User: The target is single-strand DNA-binding protein from Shewanella: MYRGTITLEGNIGQAPAITFLEGNERSRGEKRPILKLNVKYDRLVNGPNNEGLIDKGGVWIAVDYWKKDGPALAQLLQKGMRILVIGEPRAEPWENDQGVMEPGFCITAESISILPRRIASITLEEKAPYQPHAAQVPYQDDSSYEPRY
The starting nanobody, numbered sequentially along its chain, is: QVQLQESGGGLVQAGGSLRLSCAASGRAASGGIMGWFRQAPGKEREFVAAINLFGGETKYVDSVKGRFTISRDNSKNTVYLEMNSLKPEDTAVYYCGASRFPHVSVTSRRGYRYWGQGTQVTVSS

Co-folded model of the target and the binder:
Amino acid sequence: MYRGTITLEGNIGQAPAITFLEGNERSRGEKRPILKLNVKYDRLVNGPNNEGLIDKGGVWIAVDYWKKDGPALAQLLQKGMRILVIGEPRAEPWENDQGVMEPGFCITAESISILPRRIASITLEEKAPYQPHAAQVPYQDDSSYEPRY
Amino acid sequence: QVQLQESGGGLVQAGGSLRLSCAASGRAASGGIMGWFRQAPGKEREFVAAINLFGGETKYVDSVKGRFTISRDNSKNTVYLEMNSLKPEDTAVYYCGASRFPHVSVTSRRGYRYWGQGTQVTVSS
């Protein structure tokens, strides 16, 4: 369901976290994993007098990813990786210890893609052997999505 | 509706031990930082301990270092505070707080968006 989406790049700032919420009827009572990332969106520009790049006002963004492959993705993601996040934006304002309201930027991610920056190598798992006449791996992801918030 | 629920408080003699639990649900279970604060009568709520749920990093107020241990059970969305070598000055209502943003000040109560109702800890001399 479309309400609005944003696309942004950022670096993972801390080790990914996985938490589990209690199951519901849509999940048939099974606990539901949430992959959680803390992503730095930066605004790097050239500094004055050829002093190289400086950050002109990056923000920290909380990313929640509710799909069933979240735990597998968490095993691949690491602090420092650059990723592309597409999802629905949400603000969760909060008051800091000086009484100033902070925006609390969040994204409910539809997809997370790894950008290859600083990746030296990638190794894929071997495919299962092909089975004639059975043809396809059971392939359909006809499970329902978790309802949007 | 309650999103954080503390338990495990009670009366204990000085030198004794207690284990507090804080169970999170709903948006409070979404992670980030969870922490314990305490408030003695007539005093301000003060920071005790926090755990960063993204990496498990912990922080303690100096007066409890070596005596208190904060820990987490992700499968139950629960954070624990194990309190050993309790002193009468540890007597307070203990509150659990949660923040979704790991870069907030963990020692300030204003950095926590969700709070429980508290559990009383009383340490007799």

Model: All structures and binding effects discussed here are computed predictions, not laboratory measurements.

User: Does L53Q+R113L in the binder make its association with the target less stable?

Model: Yes, the predicted association is less stable. CDR2 trades a hydrophobic leucine for a polar amide, and CDR3 loses a positive charge. Neither this design nor the start docks reliably, so contacts cannot show which substitution hurts. The start remains the reference, the best design so far.

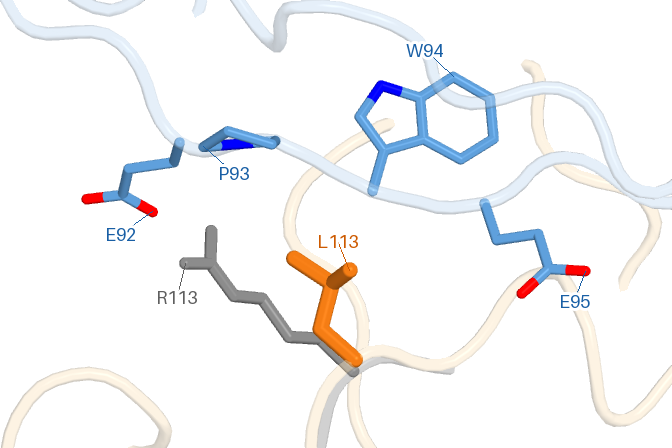
R113L near target E92, W94 and E95, with the old side chain gray, the new one orange and target residues blue. In every panel, a dashed line is a polar contact in that particular model; only those that persist from model to model count as bonds in the text.

User: Is the F54R variant predicted to bind more strongly?

Model: No, it is predicted to bind more weakly and is dropped. An aromatic ring in CDR2 becomes a flexible, charged side chain. The ring may supply useful packing, but neither model is settled enough to show it.

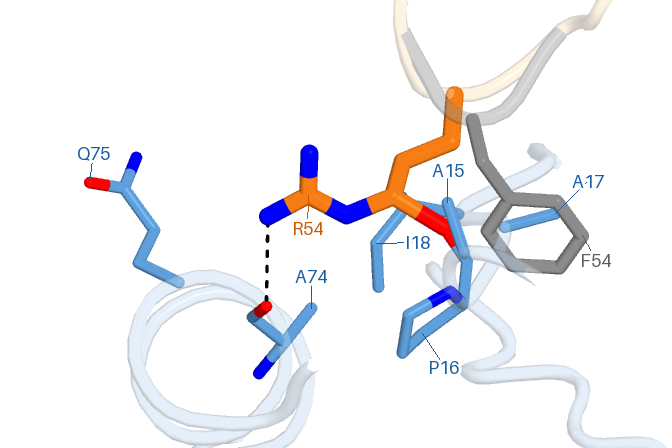
F54R near target A15, P16 and A17, with the old binder laid onto the new pose.

User: After F101S+R110N, does binding go down?

Model: Yes, predicted binding goes down, so the reference stands. CDR3 loses both a large nonpolar ring and a positive charge. With the binder's placement still uncertain, neither loss can be singled out.

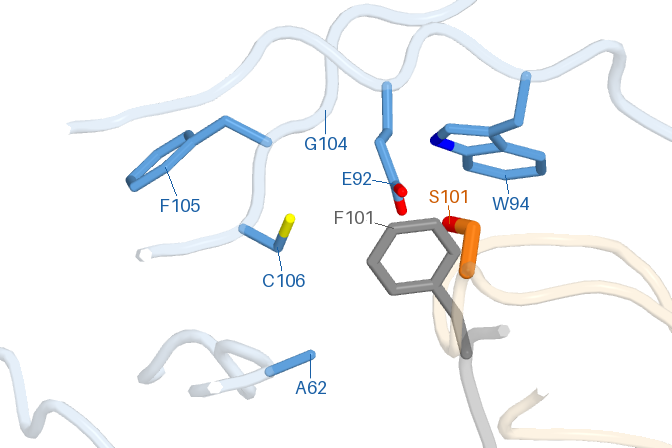
F101S beside target A62, W94 and C106.

User: What's the binding verdict on L53H?

Model: Indifferent: no real change is predicted, and leucine stays. This CDR2 position seems to tolerate a more polar ring, though there are no dependable contacts to explain why.

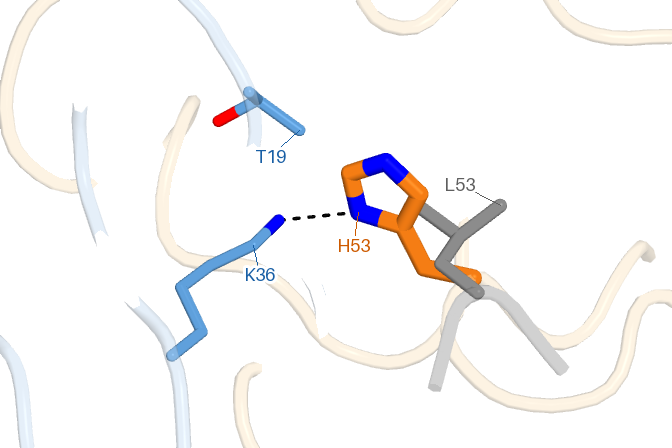
L53H near target T19 and K36.

User: Is F101M a gain, a loss or neutral for binding?

Model: A predicted loss, so phenylalanine stays. Methionine keeps this CDR3 position hydrophobic, which suggests that the ring's size or flat shape also matters. The docking remains too uncertain to confirm that.

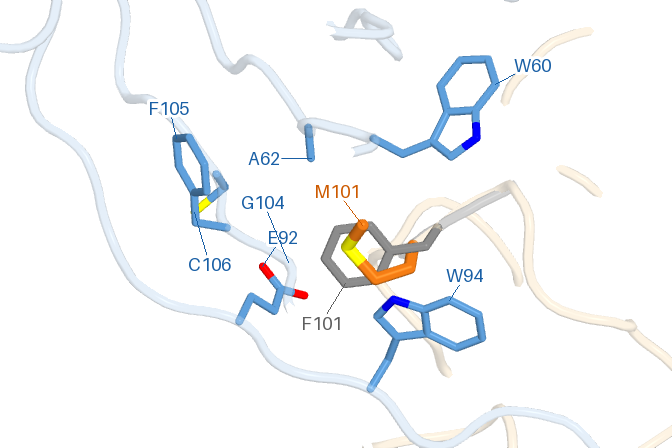
F101M among target W60, A62, W94 and C106.

User: Does R27W+V104I make the association less stable?

Model: No, the modelled association becomes more stable, and this design becomes the reference. The binder now takes a defined position, with its W27 in CDR1 lying against target D64 and W66, and its I104 in CDR3 against target W94. Both substitutions add nonpolar surface that could be buried, but they arrive together, so neither earns the credit alone.

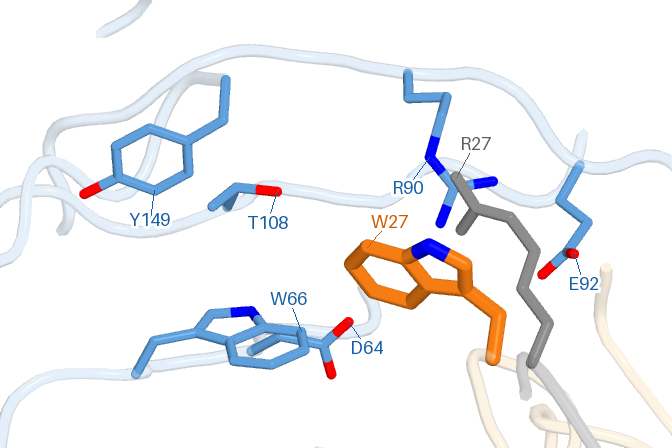
R27W near target D64, W66 and R90.

User: Is adding H103G predicted to strengthen binding?

Model: No, binding is predicted to weaken, and histidine stays. In the reference, this CDR3 residue rests on target W60; with glycine, the binder has no reliable placement. Lost ring packing and a floppier loop are both plausible causes.

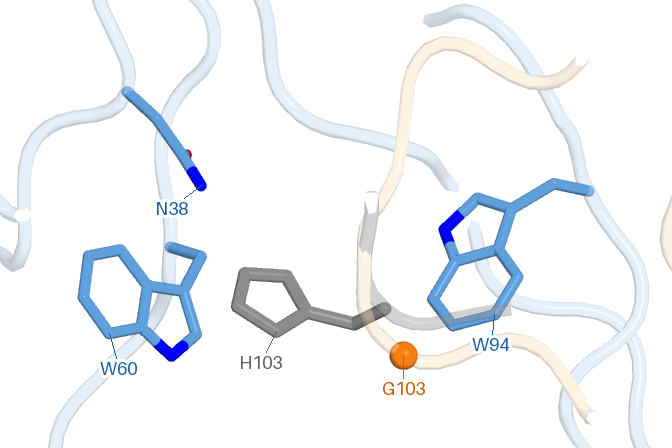
H103G beside target N38, W60 and W94.

User: Does binding drop after S105R?

Model: No, predicted binding rises instead, making this the reference. The CDR3 serine already touches target D97; arginine keeps that contact and adds a hydrogen bond to its backbone, plausibly through longer reach. Binder F101 also gains packing with target W60, while binder H103 meets target W94 and forms a backbone hydrogen bond with D97. These gains apparently outweigh binder S30 losing its contacts with target T19 and K36.

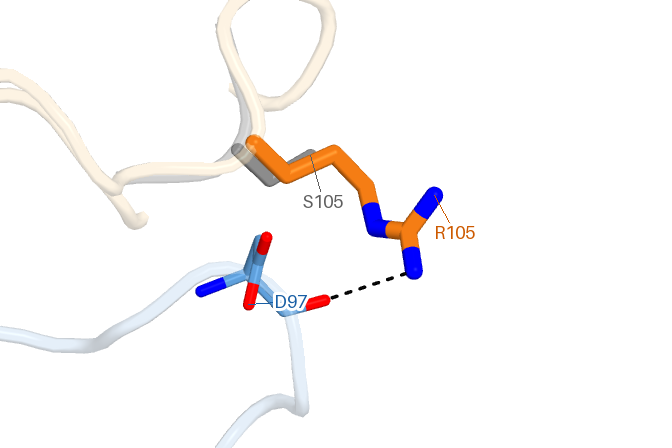
S105R next to target D97.

User: What's the verdict on W27R?

Model: Unfavorable: weaker predicted binding, so tryptophan stays. It lies against target W66 and R90, whereas arginine keeps only R90 and brings like charges together. Binder F101 also loses target W60, although framework N74 and N77 pick up target T19 and F20, respectively. Repulsion and lost packing probably both contribute in this pose.

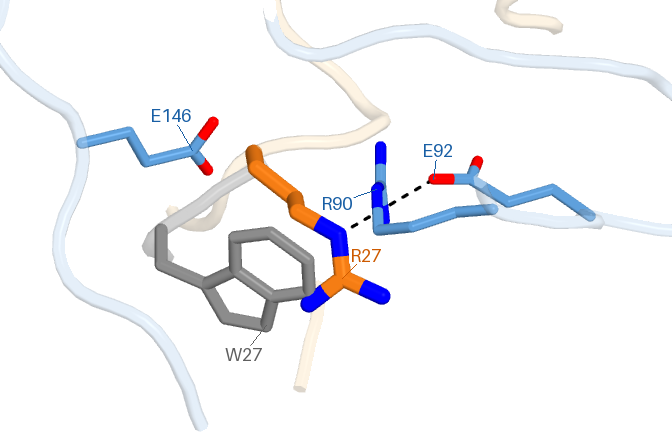
W27R near target R90 and E92, with the old binder laid onto the new pose.

User: Label W27I as gain, loss or neutral.

Model: A large predicted loss, and the design is discarded. The tryptophan's packing against target W66 and R90 gives way to uncertain docking. Hydrophobicity alone seems insufficient here, perhaps because short, branched isoleucine lacks the reach of either tryptophan or arginine.

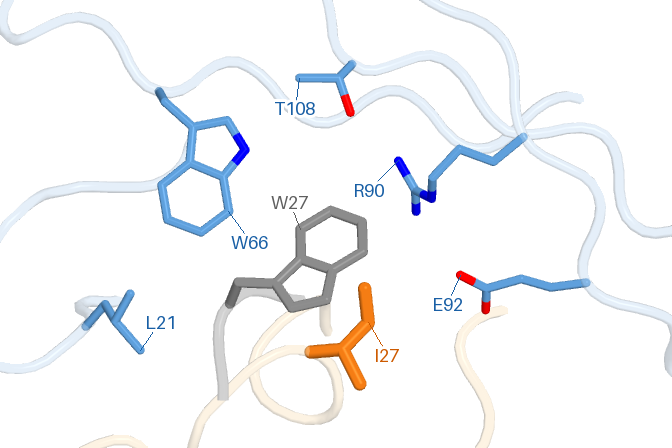
W27I near target W66, R90 and E92.

User: Does I104P destabilize the association?

Model: Yes, the computed association is far less stable, so isoleucine stays. It sits against target W94, while the proline design finds no convincing pose. Proline restricts the backbone and removes its amide hydrogen, which may distort the CDR3 stretch carrying binder H103 and R105.

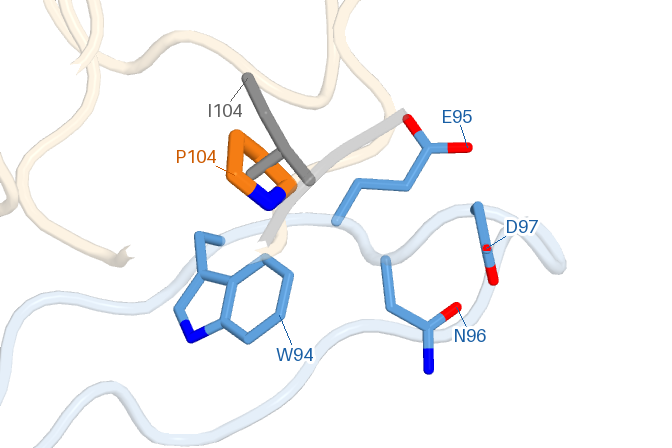
I104P beside target W94, E95, N96 and D97.

User: Is the M34V variant expected to bind more strongly?

Model: Yes, it is expected to, and it becomes the reference. Neither side chain at this CDR1 position makes a lasting target contact. Elsewhere, binder N52 gains a hydrogen bond to target Q14, and binder N77 settles against target L21. The effect is probably indirect, with the smaller valine changing how the loops are supported.

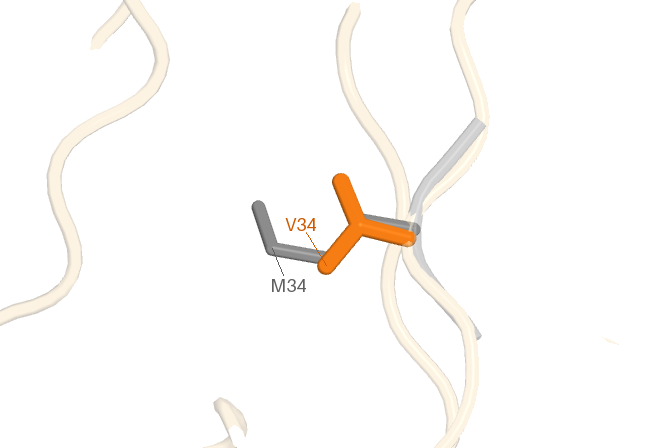
M34V, with no target residue close enough to be drawn.

User: With G31A, does binding go down?

Model: No, it goes up in the prediction, and alanine joins the reference. The CDR1 glycine only grazes target A17 and K36, whereas alanine's backbone hydrogen-bonds to K36. Binder A29 gains packing with target L21, binder N77 forms a backbone hydrogen bond with target F20, and binder R100 no longer sits near the like charge of target K36. Alanine may steady the loop while adding little bulk.

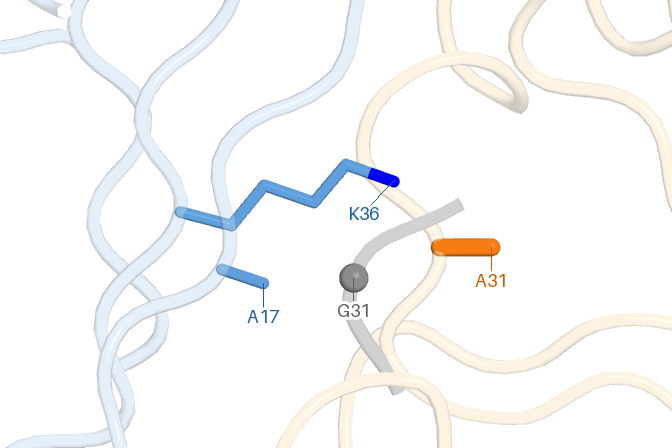
G31A beside target A17 and K36.

User: What's the verdict on W27R in this reference?

Model: Indifferent: predicted binding hardly changes, and tryptophan stays. Here it contacts only target R90, and arginine merely brushes target E92. Binder S30 gains a hydrogen bond to target D64. Binder R100 gives up its salt bridge with target E92, escapes the like charge of R90, and hydrogen-bonds to target N38 and the L37 backbone. Binder F54 loses target A15.

These changes may offset one another. The arginine at 27 also avoids its earlier close approach to target R90, which could explain why the same substitution now costs so little.

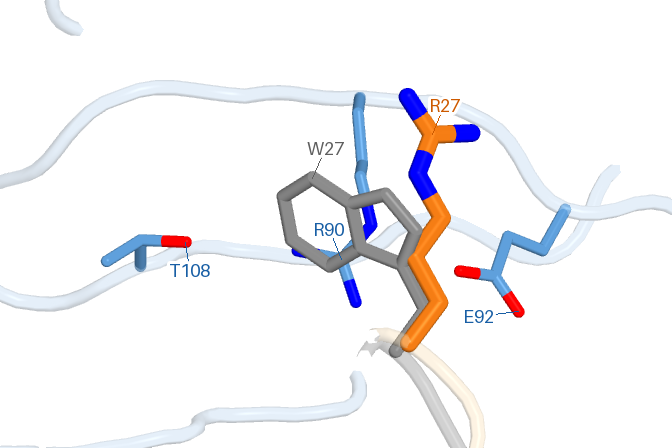
W27R near target R90, E92 and T108.

User: Is W27R+R109P a gain, a loss or neutral?

Model: Neutral in the prediction, so neither substitution is kept. Binder position 27 loses its contact with target R90, and position 109 in CDR3 has no persistent partner before or after. Binder S30, F54 and R100 change contacts just as with W27R alone, suggesting that proline adds little.

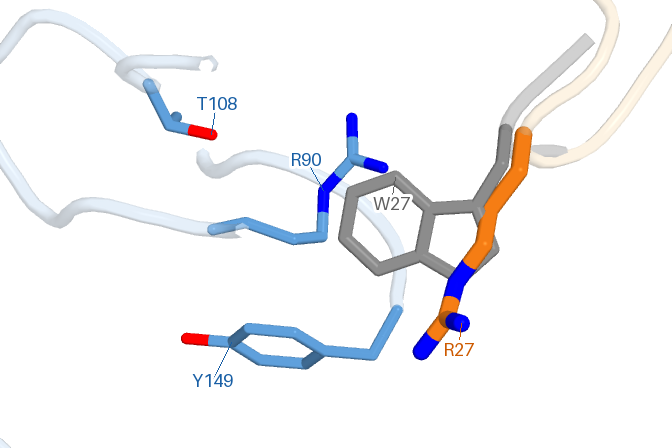
W27R near target R90, T108 and Y149.

User: Does A31I make the association less stable?

Model: Yes, it is predicted to be far less stable, and alanine stays. The reference has a backbone hydrogen bond from this position to target K36, but the isoleucine design cannot be placed reliably. Since alanine beats both glycine and isoleucine, the loop probably has room for a methyl group but not a bulky branch.

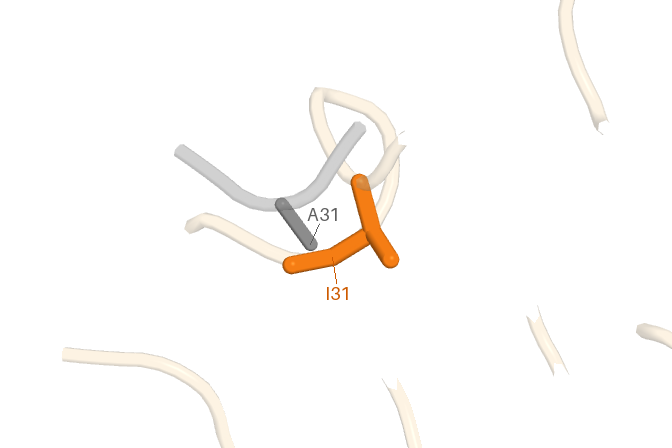
A31I, with no target residue near enough to appear.

User: Is R109P alone predicted to bind more strongly?

Model: No, predicted binding is comparable, and the reference is unchanged. Neither residue holds a steady target contact, which may be why proline is tolerated here but not at binder position 104 in the same loop.

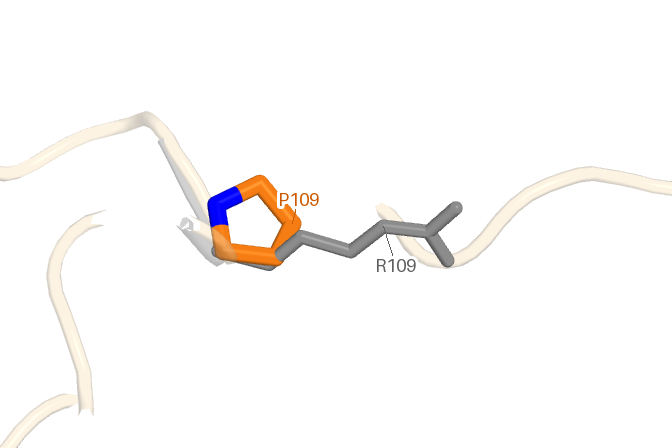
R109P, with no target residue within drawing range.

User: Which design is best overall?

Model: The design carrying R27W+G31A+M34V+V104I+S105R is predicted to bind far better than the start, with a confidently modelled interface. Its sequence is: QVQLQESGGGLVQAGGSLRLSCAASGWAASAGIVGWFRQAPGKEREFVAAINLFGGETKYVDSVKGRFTISRDNSKNTVYLEMNSLKPEDTAVYYCGASRFPHIRVTSRRGYRYWGQGTQVTVSS

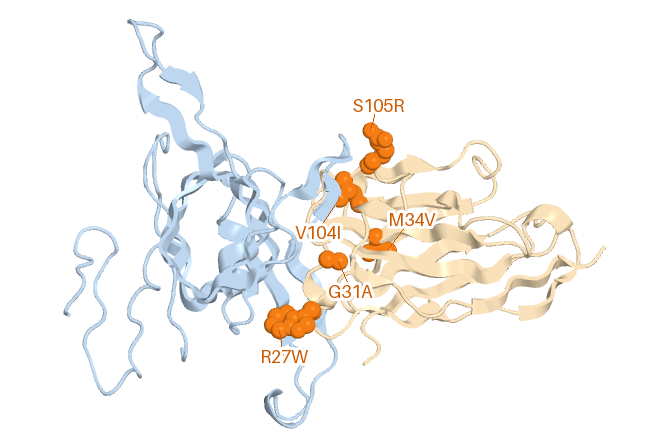
The whole final complex, with the target pale blue, the binder pale orange and side chains that differ from the start as orange spheres.

User: What does this target want from a binder?

Model: The predictions favor aromatic and hydrophobic packing on the target's strands. In CDR3, F101 and H103 both meet target W60 and W94, and I104 adds to the packing on W94. In CDR2, F54 lies against a target patch including Q14, A17 and K36 through N38.

Around that packing, they favor polar partners for the target's acidic residues. Binder R105 hydrogen-bonds to the backbone of target D97. Binder R100 forms salt bridges with target D64 and E92, and binder R113 with E92, although neither arginine is tested alone.

In CDR1, they favor a small alanine at 31, whose backbone bonds to target K36, and valine at 34, apparently as indirect support. Tryptophan suits 27, though arginine does about as well once V34 and A31 are present. Framework N74 and N77 add backbone hydrogen bonds to target F20.

The predictions argue against removing the binder's rings at 54, 101 or 103, placing isoleucine at 27 or 31, or putting proline at 104. They also suggest caution with positive charges close to target R90 or K36.